# Fitting a minibinder to fumarate hydratase

The binder covers a patch of anaerobic class I fumarate hydratase where helix, strands and loops bring hydrophobic and charged side chains together.

Target sequence: MKTVTLPMKKEDLAALEAGQEVLLSGPVYTARDRVHKIIFEEITRARRENRQPKLPFPLRGQTIYYCGPTPTPPGQIIGAAGPTTSSRMDPYTPILLEAGLQAVIGKGKRSPEVQAAFARFGAVYFITYGGCGALLASHVFRVEPIAFPELGPEAVWKLDILDFPARVGIDARGGKLRNL

Starting binder, 71 residues: MKVTVDVGDKRVTFELLKDEIVAKVFDKDGKVLYTVIFSRKFGRVAIAVFQEDGSYKRVHLDLKTKEITVN

Structure prediction before any mutation:
Amino acid sequence: MKTVTLPMKKEDLAALEAGQEVLLSGPVYTARDRVHKIIFEEITRARRENRQPKLPFPLRGQTIYYCGPTPTPPGQIIGAAGPTTSSRMDPYTPILLEAGLQAVIGKGKRSPEVQAAFARFGAVYFITYGGCGALLASHVFRVEPIAFPELGPEAVWKLDILDFPARVGIDARGGKLRNL
Amino acid sequence: MKVTVDVGDKRVTFELLKDEIVAKVFDKDGKVLYTVIFSRKFGRVAIAVFQEDGSYKRVHLDLKTKEITVN
């Protein structure tokens, strides 16, 4: 069992192996389908216009958690925070990895193209333990609004997580968890 | 299971999970001052410790090796 500080140093990222259980600590950004589409379209447009993309948060070196938390109950800082199905982000993932995204946290399988993209751009796919949105929310100790509050559950939040449980699904060399 | 108690102007919560206990201390405005995670499964304790400038440090104790790290 390995502890991982986010953002990862290059050597720590390169040392991760598919199948390893990890505890993640540091900042992550929540983003789902609509935000991924917005980012994808901005990167695509910026490339056509030969300019830097105007992103809602930094991508380079950062980690996205595929999550739309439920409404926050009284006495808590975040609602249930389980992952959404990662394959919904497959159309956008290669361009975000190429732009420097270091890792994503989600659940489920990825297309062969996306699996190859993790190896190509040296990034990591973490899978978290599904079905435990309350457990995962308890490992969040700070929540900051970042962008798109009008999107409700799909708004971008910066979460500071502590010992957040996950497993390496795809490592930076293309190693893949069995049955993924 | 979640247990909540007020201690002065602070609120303390304990969340009892299968292999973990998560404690949080909230200030009067609902901001988290401390988070402590006791994990039986991973044999460790993790604490988020806020600094005066609003930043935080993480303290980890491995219960088997007794090694402490700060990051």

All structures and binding outcomes here are computed, and none has been checked by experiment. Each variant mutates the template, meaning the best binder so far, and is compared with it.

## The face of the binder's sheet

Is A46S + H60R worth pursuing for binding?

Prediction: No, it binds worse. Ser46 trades packing on target Leu162 and Asp163 for a hydrogen bond to Asp163, while Arg60 replaces histidine's hydrogen bond to that aspartate with a salt bridge. Binder Tyr56 loses its hydrogen bond to target Asp160, which may contribute.

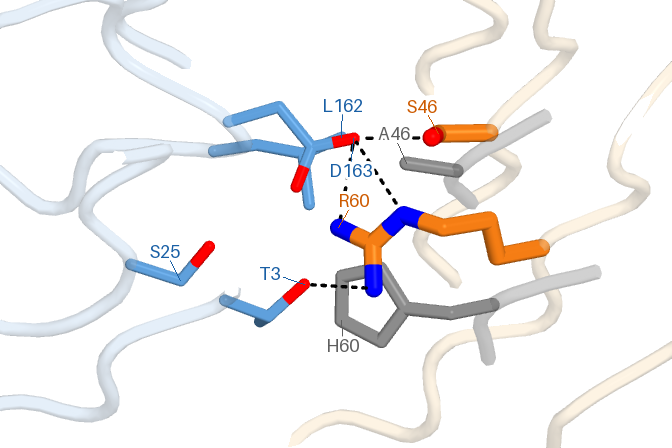
H60R + A46S near target Thr3, Leu162 and Asp163, with old side chains gray, new ones orange and target residues blue. The close-ups each come from a single predicted structure, whose polar contacts are dashed; a bond that most other predictions lack is treated as absent in the text.

What consequence does L17V + E20D + A46K + A48S have for binding?

Prediction: It becomes far weaker, with no reliable binding geometry. In the template, Leu17 touches target Leu135 and Glu20 hydrogen-bonds to target His139. Shorter side chains may fall short, and lysine may crowd Ala46's site.

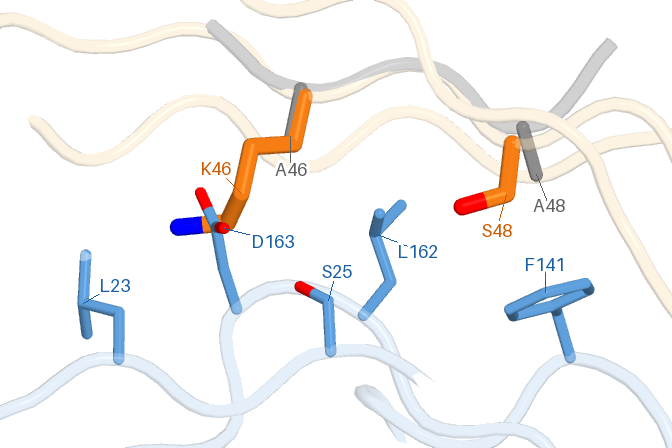
A46K + A48S overlaid on the template's pose, near target Phe141, Leu162 and Asp163.

How does I37V + F42I affect the favourability of binding?

Prediction: It goes down, and the binder's placement becomes uncertain. Ile37 normally rests on target His139 and Leu162, and Phe42 on target Met1 and Leu23. Smaller replacements probably bury less surface.

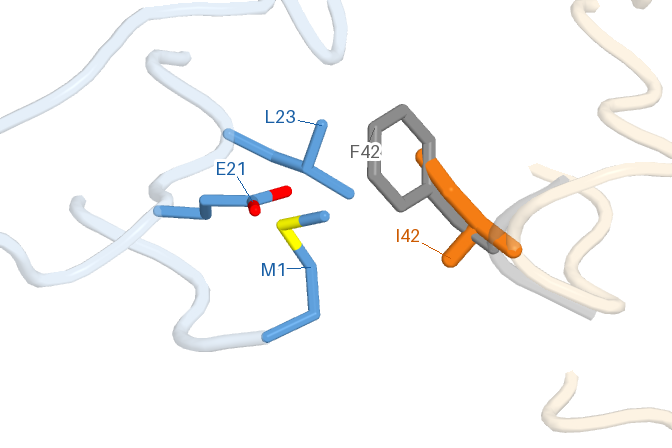
F42I beside target Met1, Glu21 and Leu23.

Will Y56W + R58E let the binder engage more strongly?

Prediction: No, far less strongly, without a settled pose. Tryptophan lacks the hydroxyl Tyr56 offers target Asp160, and glutamate reverses the charge where Arg58 meets target Ser25 and Leu162. Nearby target aspartates may repel it.

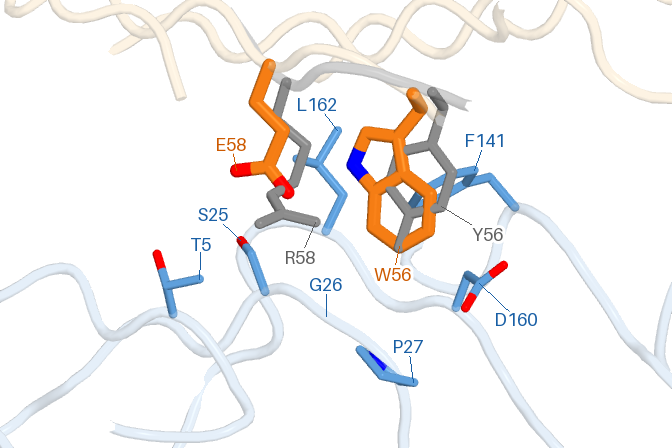
Y56W + R58E near target Ser25, Phe141, Asp160 and Leu162.

Does T13H tend to improve or spoil binding?

Prediction: It seems to do neither, so the template stays. Neither threonine nor histidine contacts the target steadily, and new contacts between binder Arg11 and target Gly75 bring no evident benefit.

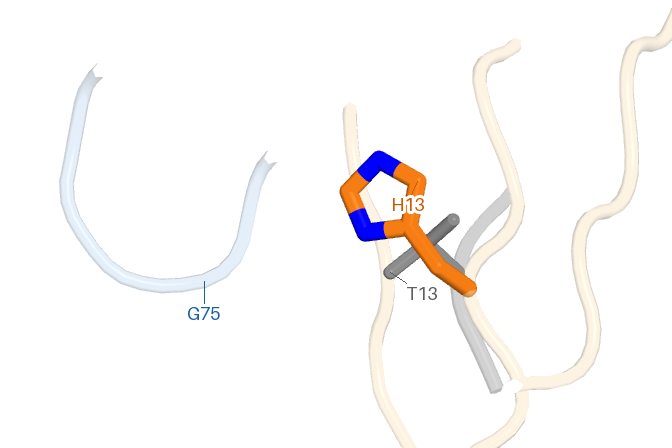
T13H shown with target Gly75.

Does the binder bind better with A46S + R58Y?

Prediction: Yes, better, and this becomes the template. Where Arg58 touches target Ser25 and Leu162, Tyr58 lies against Thr5, Ser25, Gly26 and Phe141, an uncharged patch that plausibly suits a ring. Ser46 keeps alanine's contact with target Leu162 and hydrogen-bonds to Asp163. Neither mutation is tested alone, so the credit cannot be divided.

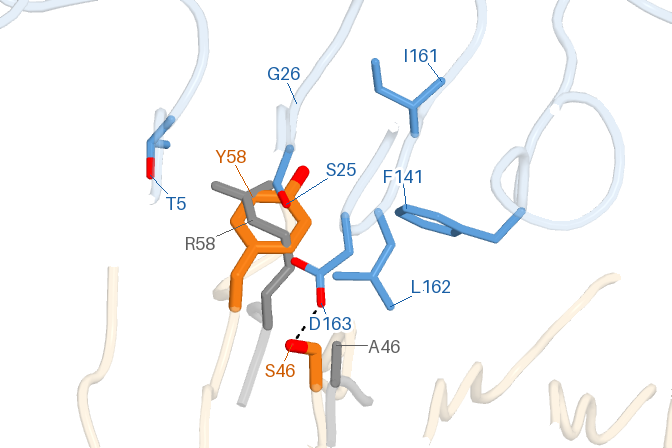
R58Y + A46S among target Thr5, Ser25, Gly26, Phe141 and Asp163.

## The target's helix and neighbouring strands

Is E15R worth pursuing for binding?

Prediction: Not for binding, which is about unchanged, so Glu15 stays. Glutamate grazes target Ser138, and arginine only brushes Ser138 and Ala134, perhaps too lightly for charge to matter.

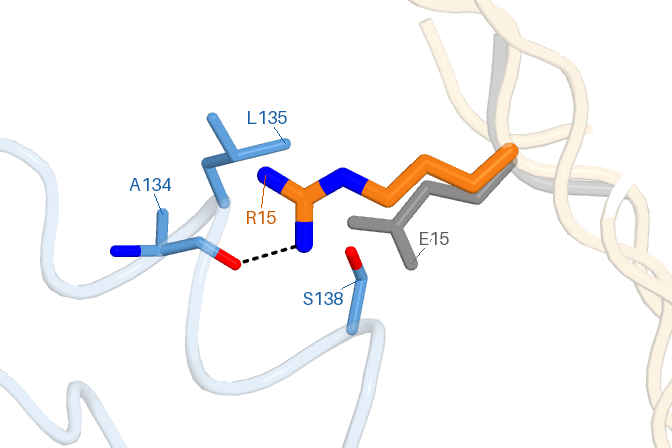
E15R near target Ala134, Leu135 and Ser138.

What does S46A + I47L + Y58S + H60N do to binding?

Prediction: It becomes far weaker, and no dependable pose emerges. Alanine cannot keep Ser46's hydrogen bond to target Asp163, and serine cannot span Tyr58's patch. These losses are likely contributors, though the other mutations may matter too.

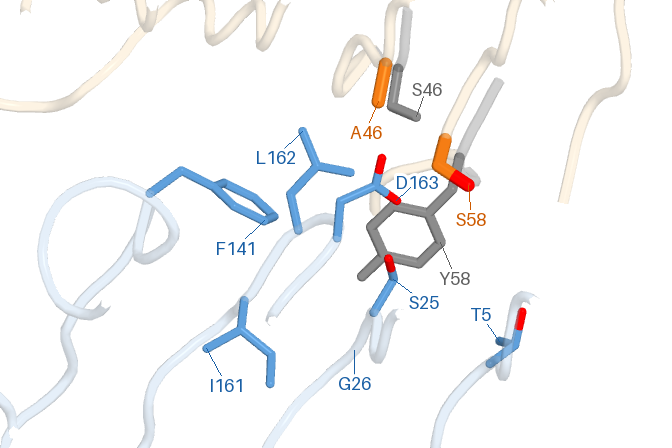
Y58S + S46A near target Ser25, Gly26, Phe141 and Asp163.

How is the favourability of binding affected by K24M + F42T + Y56D + H60Y?

Prediction: It drops sharply, leaving the pose unresolved. Methionine cannot donate Lys24's hydrogen bond to the target's Ser138 backbone. The binder also loses the rings covering target Met1 and Leu23 (Phe42) and target Phe141 and Arg142 (Tyr56), plausibly loosening several footholds together.

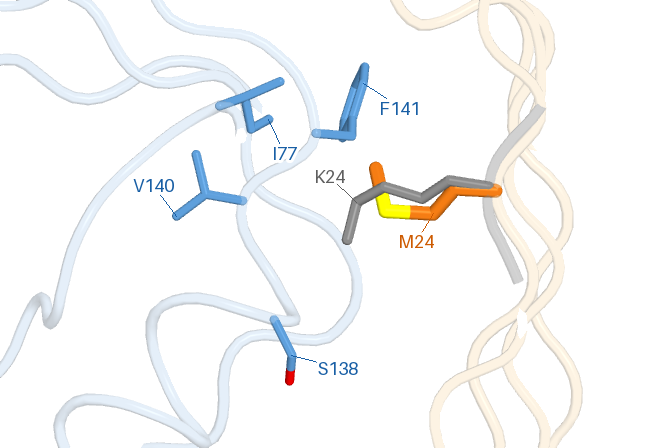
K24M overlaid on the template's pose, near target Ser138, Val140 and Phe141.

Will K24E + Y56F let the binder engage more strongly?

Prediction: No, far less strongly, with no trustworthy placement. Phenylalanine keeps Tyr56's ring but drops its hydroxyl. Glutamate puts negative charge where Lys24 bonds to the target's Ser138 backbone, which seems the harsher change, although it is not isolated.

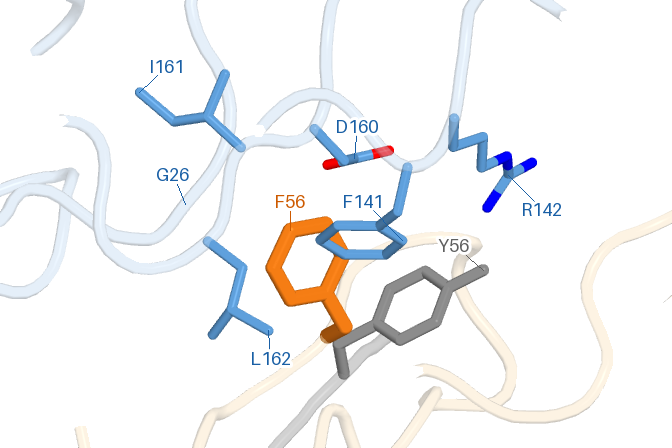
Y56F overlaid on the template's pose, near target Phe141, Arg142 and Asp160.

## Around the target's N-terminus and Phe141

Does E15Y + F26L + R44I + H60F tend to improve or spoil binding?

Prediction: It spoils it badly. Tyr15 gains packing on target Ser138, and Leu26, like phenylalanine, merely skims target Ile77. Arg44's hydrogen bond to target Thr3 and salt bridge with Asp163 vanish, while binder Ile44 and Phe60 press against that aspartate. Covering a charge with nonpolar groups is probably costly.

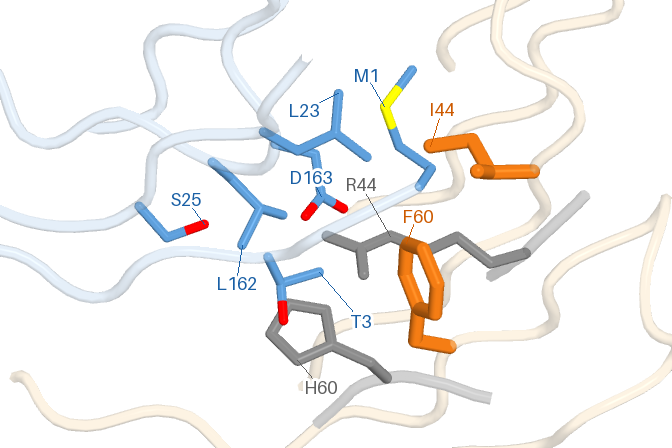
H60F + R44I beside target Thr3, Leu23 and Asp163.

Does the binder bind better with T35M + F42L + I47M + Q51L?

Prediction: No, worse. Met35 adds target His139 to threonine's contacts, but Leu42 keeps only target Leu23, losing Met1 and Pro165. Binder positions 47 and 51 have little or no target contact either way. The missing ring may outweigh methionine's reach.

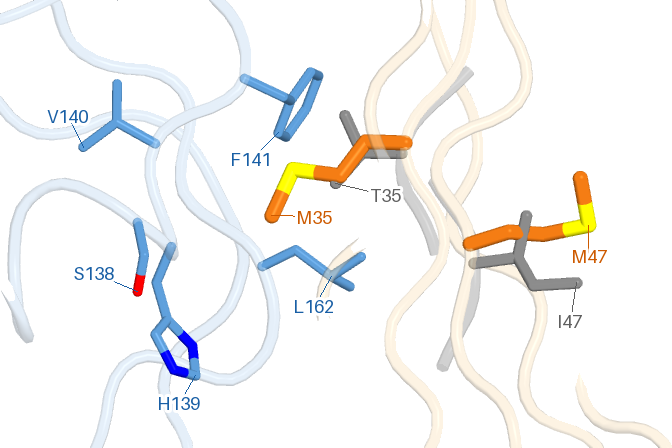
T35M + I47M near target His139, Phe141 and Leu162.

Is E20T + R44H + A48W + F50D worth pursuing?

Prediction: No, it binds far worse and cannot be placed reliably. Shorter residues may break Glu20's link to target His139 and Arg44's links to target Thr3 and Asp163. Tryptophan may not fit where Ala48 meets target Phe141.

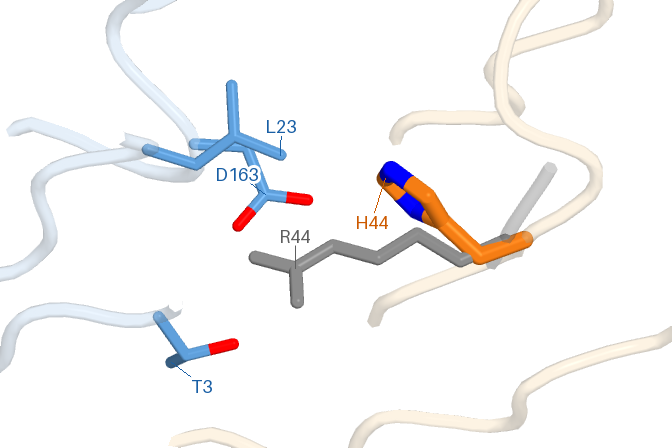
R44H overlaid on the template's pose, near target Thr3, Leu23 and Asp163.

What consequence does E20D + I37K + F42L + A48E have?

Prediction: Binding becomes far weaker, its geometry uncertain. Charges replace Ile37, which lies on target His139 and Leu162, and Ala48, which lies on target Phe141. Burying them is probably expensive, and the other mutations shorten contacting side chains.

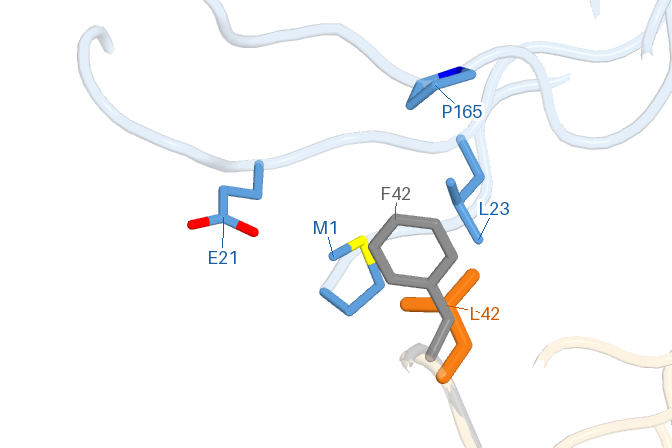
F42L overlaid on the template's pose, near target Met1, Leu23 and Pro165.

How does S46P + Y56N affect the favourability of binding?

Prediction: It falls steeply, with no clear pose. Proline removes the hydroxyl serine offers target Asp163 and may distort the binder's strand. Asparagine is unlikely to cover target Phe141 and Arg142 as Tyr56 does.

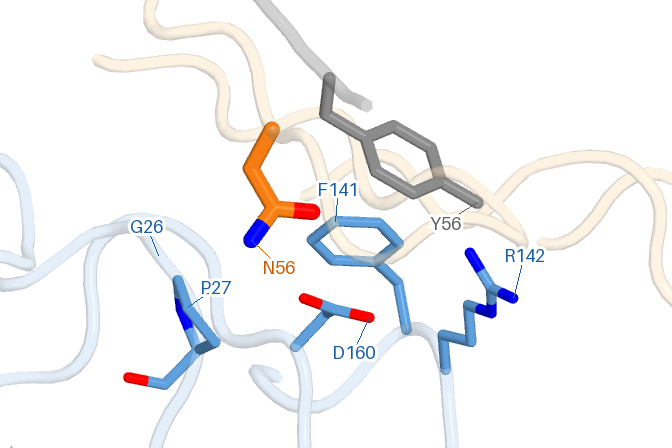
Y56N overlaid on the template's pose, near target Phe141, Arg142 and Asp160.

## The target's exposed backbone and Asp163

Will E15A + K24R + S46T + Y56M let the binder engage more strongly?

Prediction: No, far less strongly, and its position is unclear. Methionine removes the ring against target Phe141 and Arg142, and threonine may crowd Ser46's site beside target Leu162. Arginine could still donate Lys24's hydrogen bond, but individual effects cannot be separated.

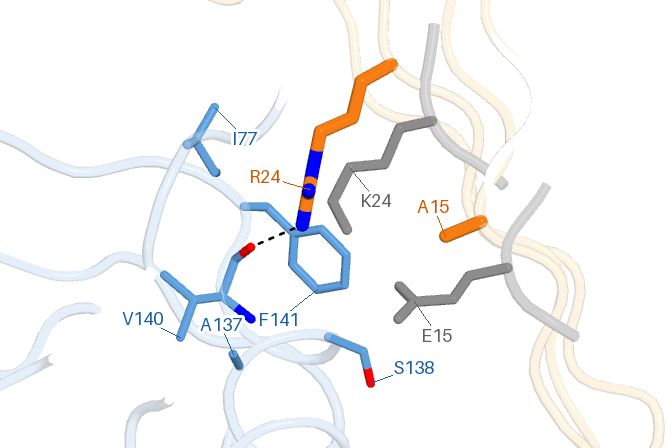
K24R + E15A near target Ile77, Ser138 and Val140.

Does S39H tend to improve or spoil binding?

Prediction: It improves it, and His39 joins the template. Serine has no lasting target contact, whereas histidine rests against target Asp163 and hydrogen-bonds to it. The longer polar side chain probably helps by giving that carboxylate another partner.

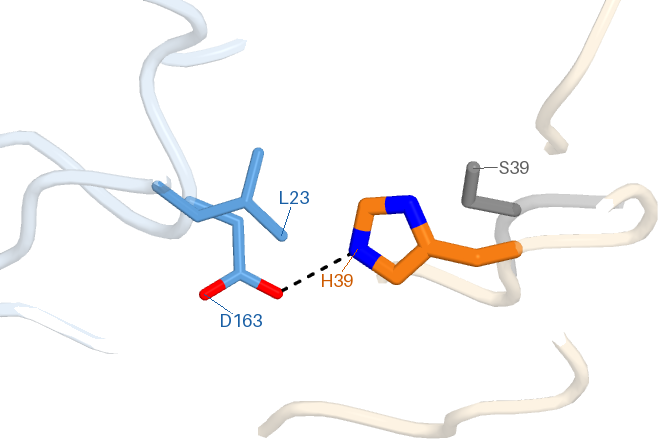
S39H beside target Leu23 and Asp163.

Does the binder bind better with K24R + T35M + V36I + I47M?

Prediction: Yes, better, and all four are kept. Arg24 retains lysine's bond to the target's Ser138 backbone, adds one to the Val140 backbone and shifts its packing from target Phe141 to Ile77. Met35 reaches target His139 as well as Phe141 and Leu162, while binder positions 36 and 47 remain peripheral. Binder Arg44 loses its salt bridge but bonds to the target's Met1 backbone. K24R, T35M and I47M also occur in poorer variants, so the accompanying mutations appear to matter.

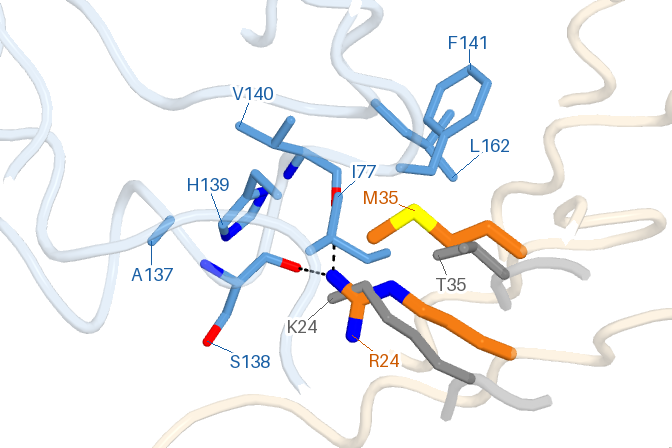
K24R + T35M among target Ile77, Ser138, His139, Val140 and Phe141.

## The whole interface

The best design carries K24R + T35M + V36I + S39H + A46S + I47M + R58Y and is predicted to bind far better than the starting binder, with a confidently modelled interface.

Final sequence: MKVTVDVGDKRVTFELLKDEIVARVFDKDGKVLYMIIFHRKFGRVSMAVFQEDGSYKYVHLDLKTKEITVN

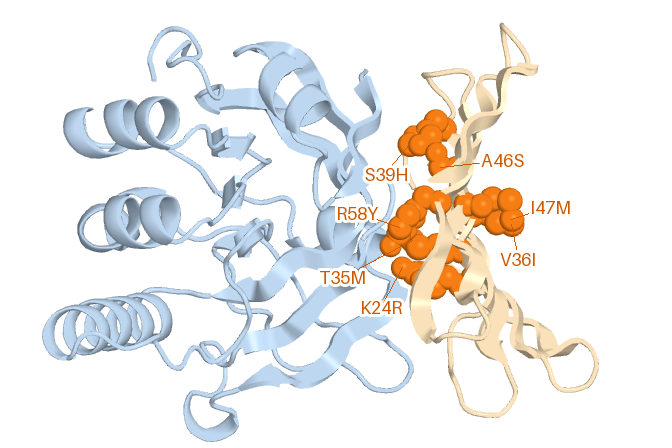
The final complex, with the target pale blue, the binder pale orange and side chains that differ from the start as orange spheres.

The predictions favor a nonpolar centre, with binder Met35, Ile37 and a small Ala48 covering the target's His139, Phe141 and Leu162 patch. Around it they favor aromatic rings: Phe42 by target Met1, Tyr56 on target Phe141 and Arg142, and Tyr58 over target Ser25 and Gly26.

They also favor partners for the target's polar groups. Binder His39 and Ser46 serve target Asp163, Glu20 reaches target His139, and the long donors Arg24 and Arg44 meet exposed target backbone.

Changes to avoid include charges in the nonpolar centre, bulk at binder positions 46 and 48, proline in the strand, loss of the rings, and greasy replacements for polar residues beside target Asp163. Most of these preferences are inferred from combined mutations, and only S39H shows a predicted gain on its own.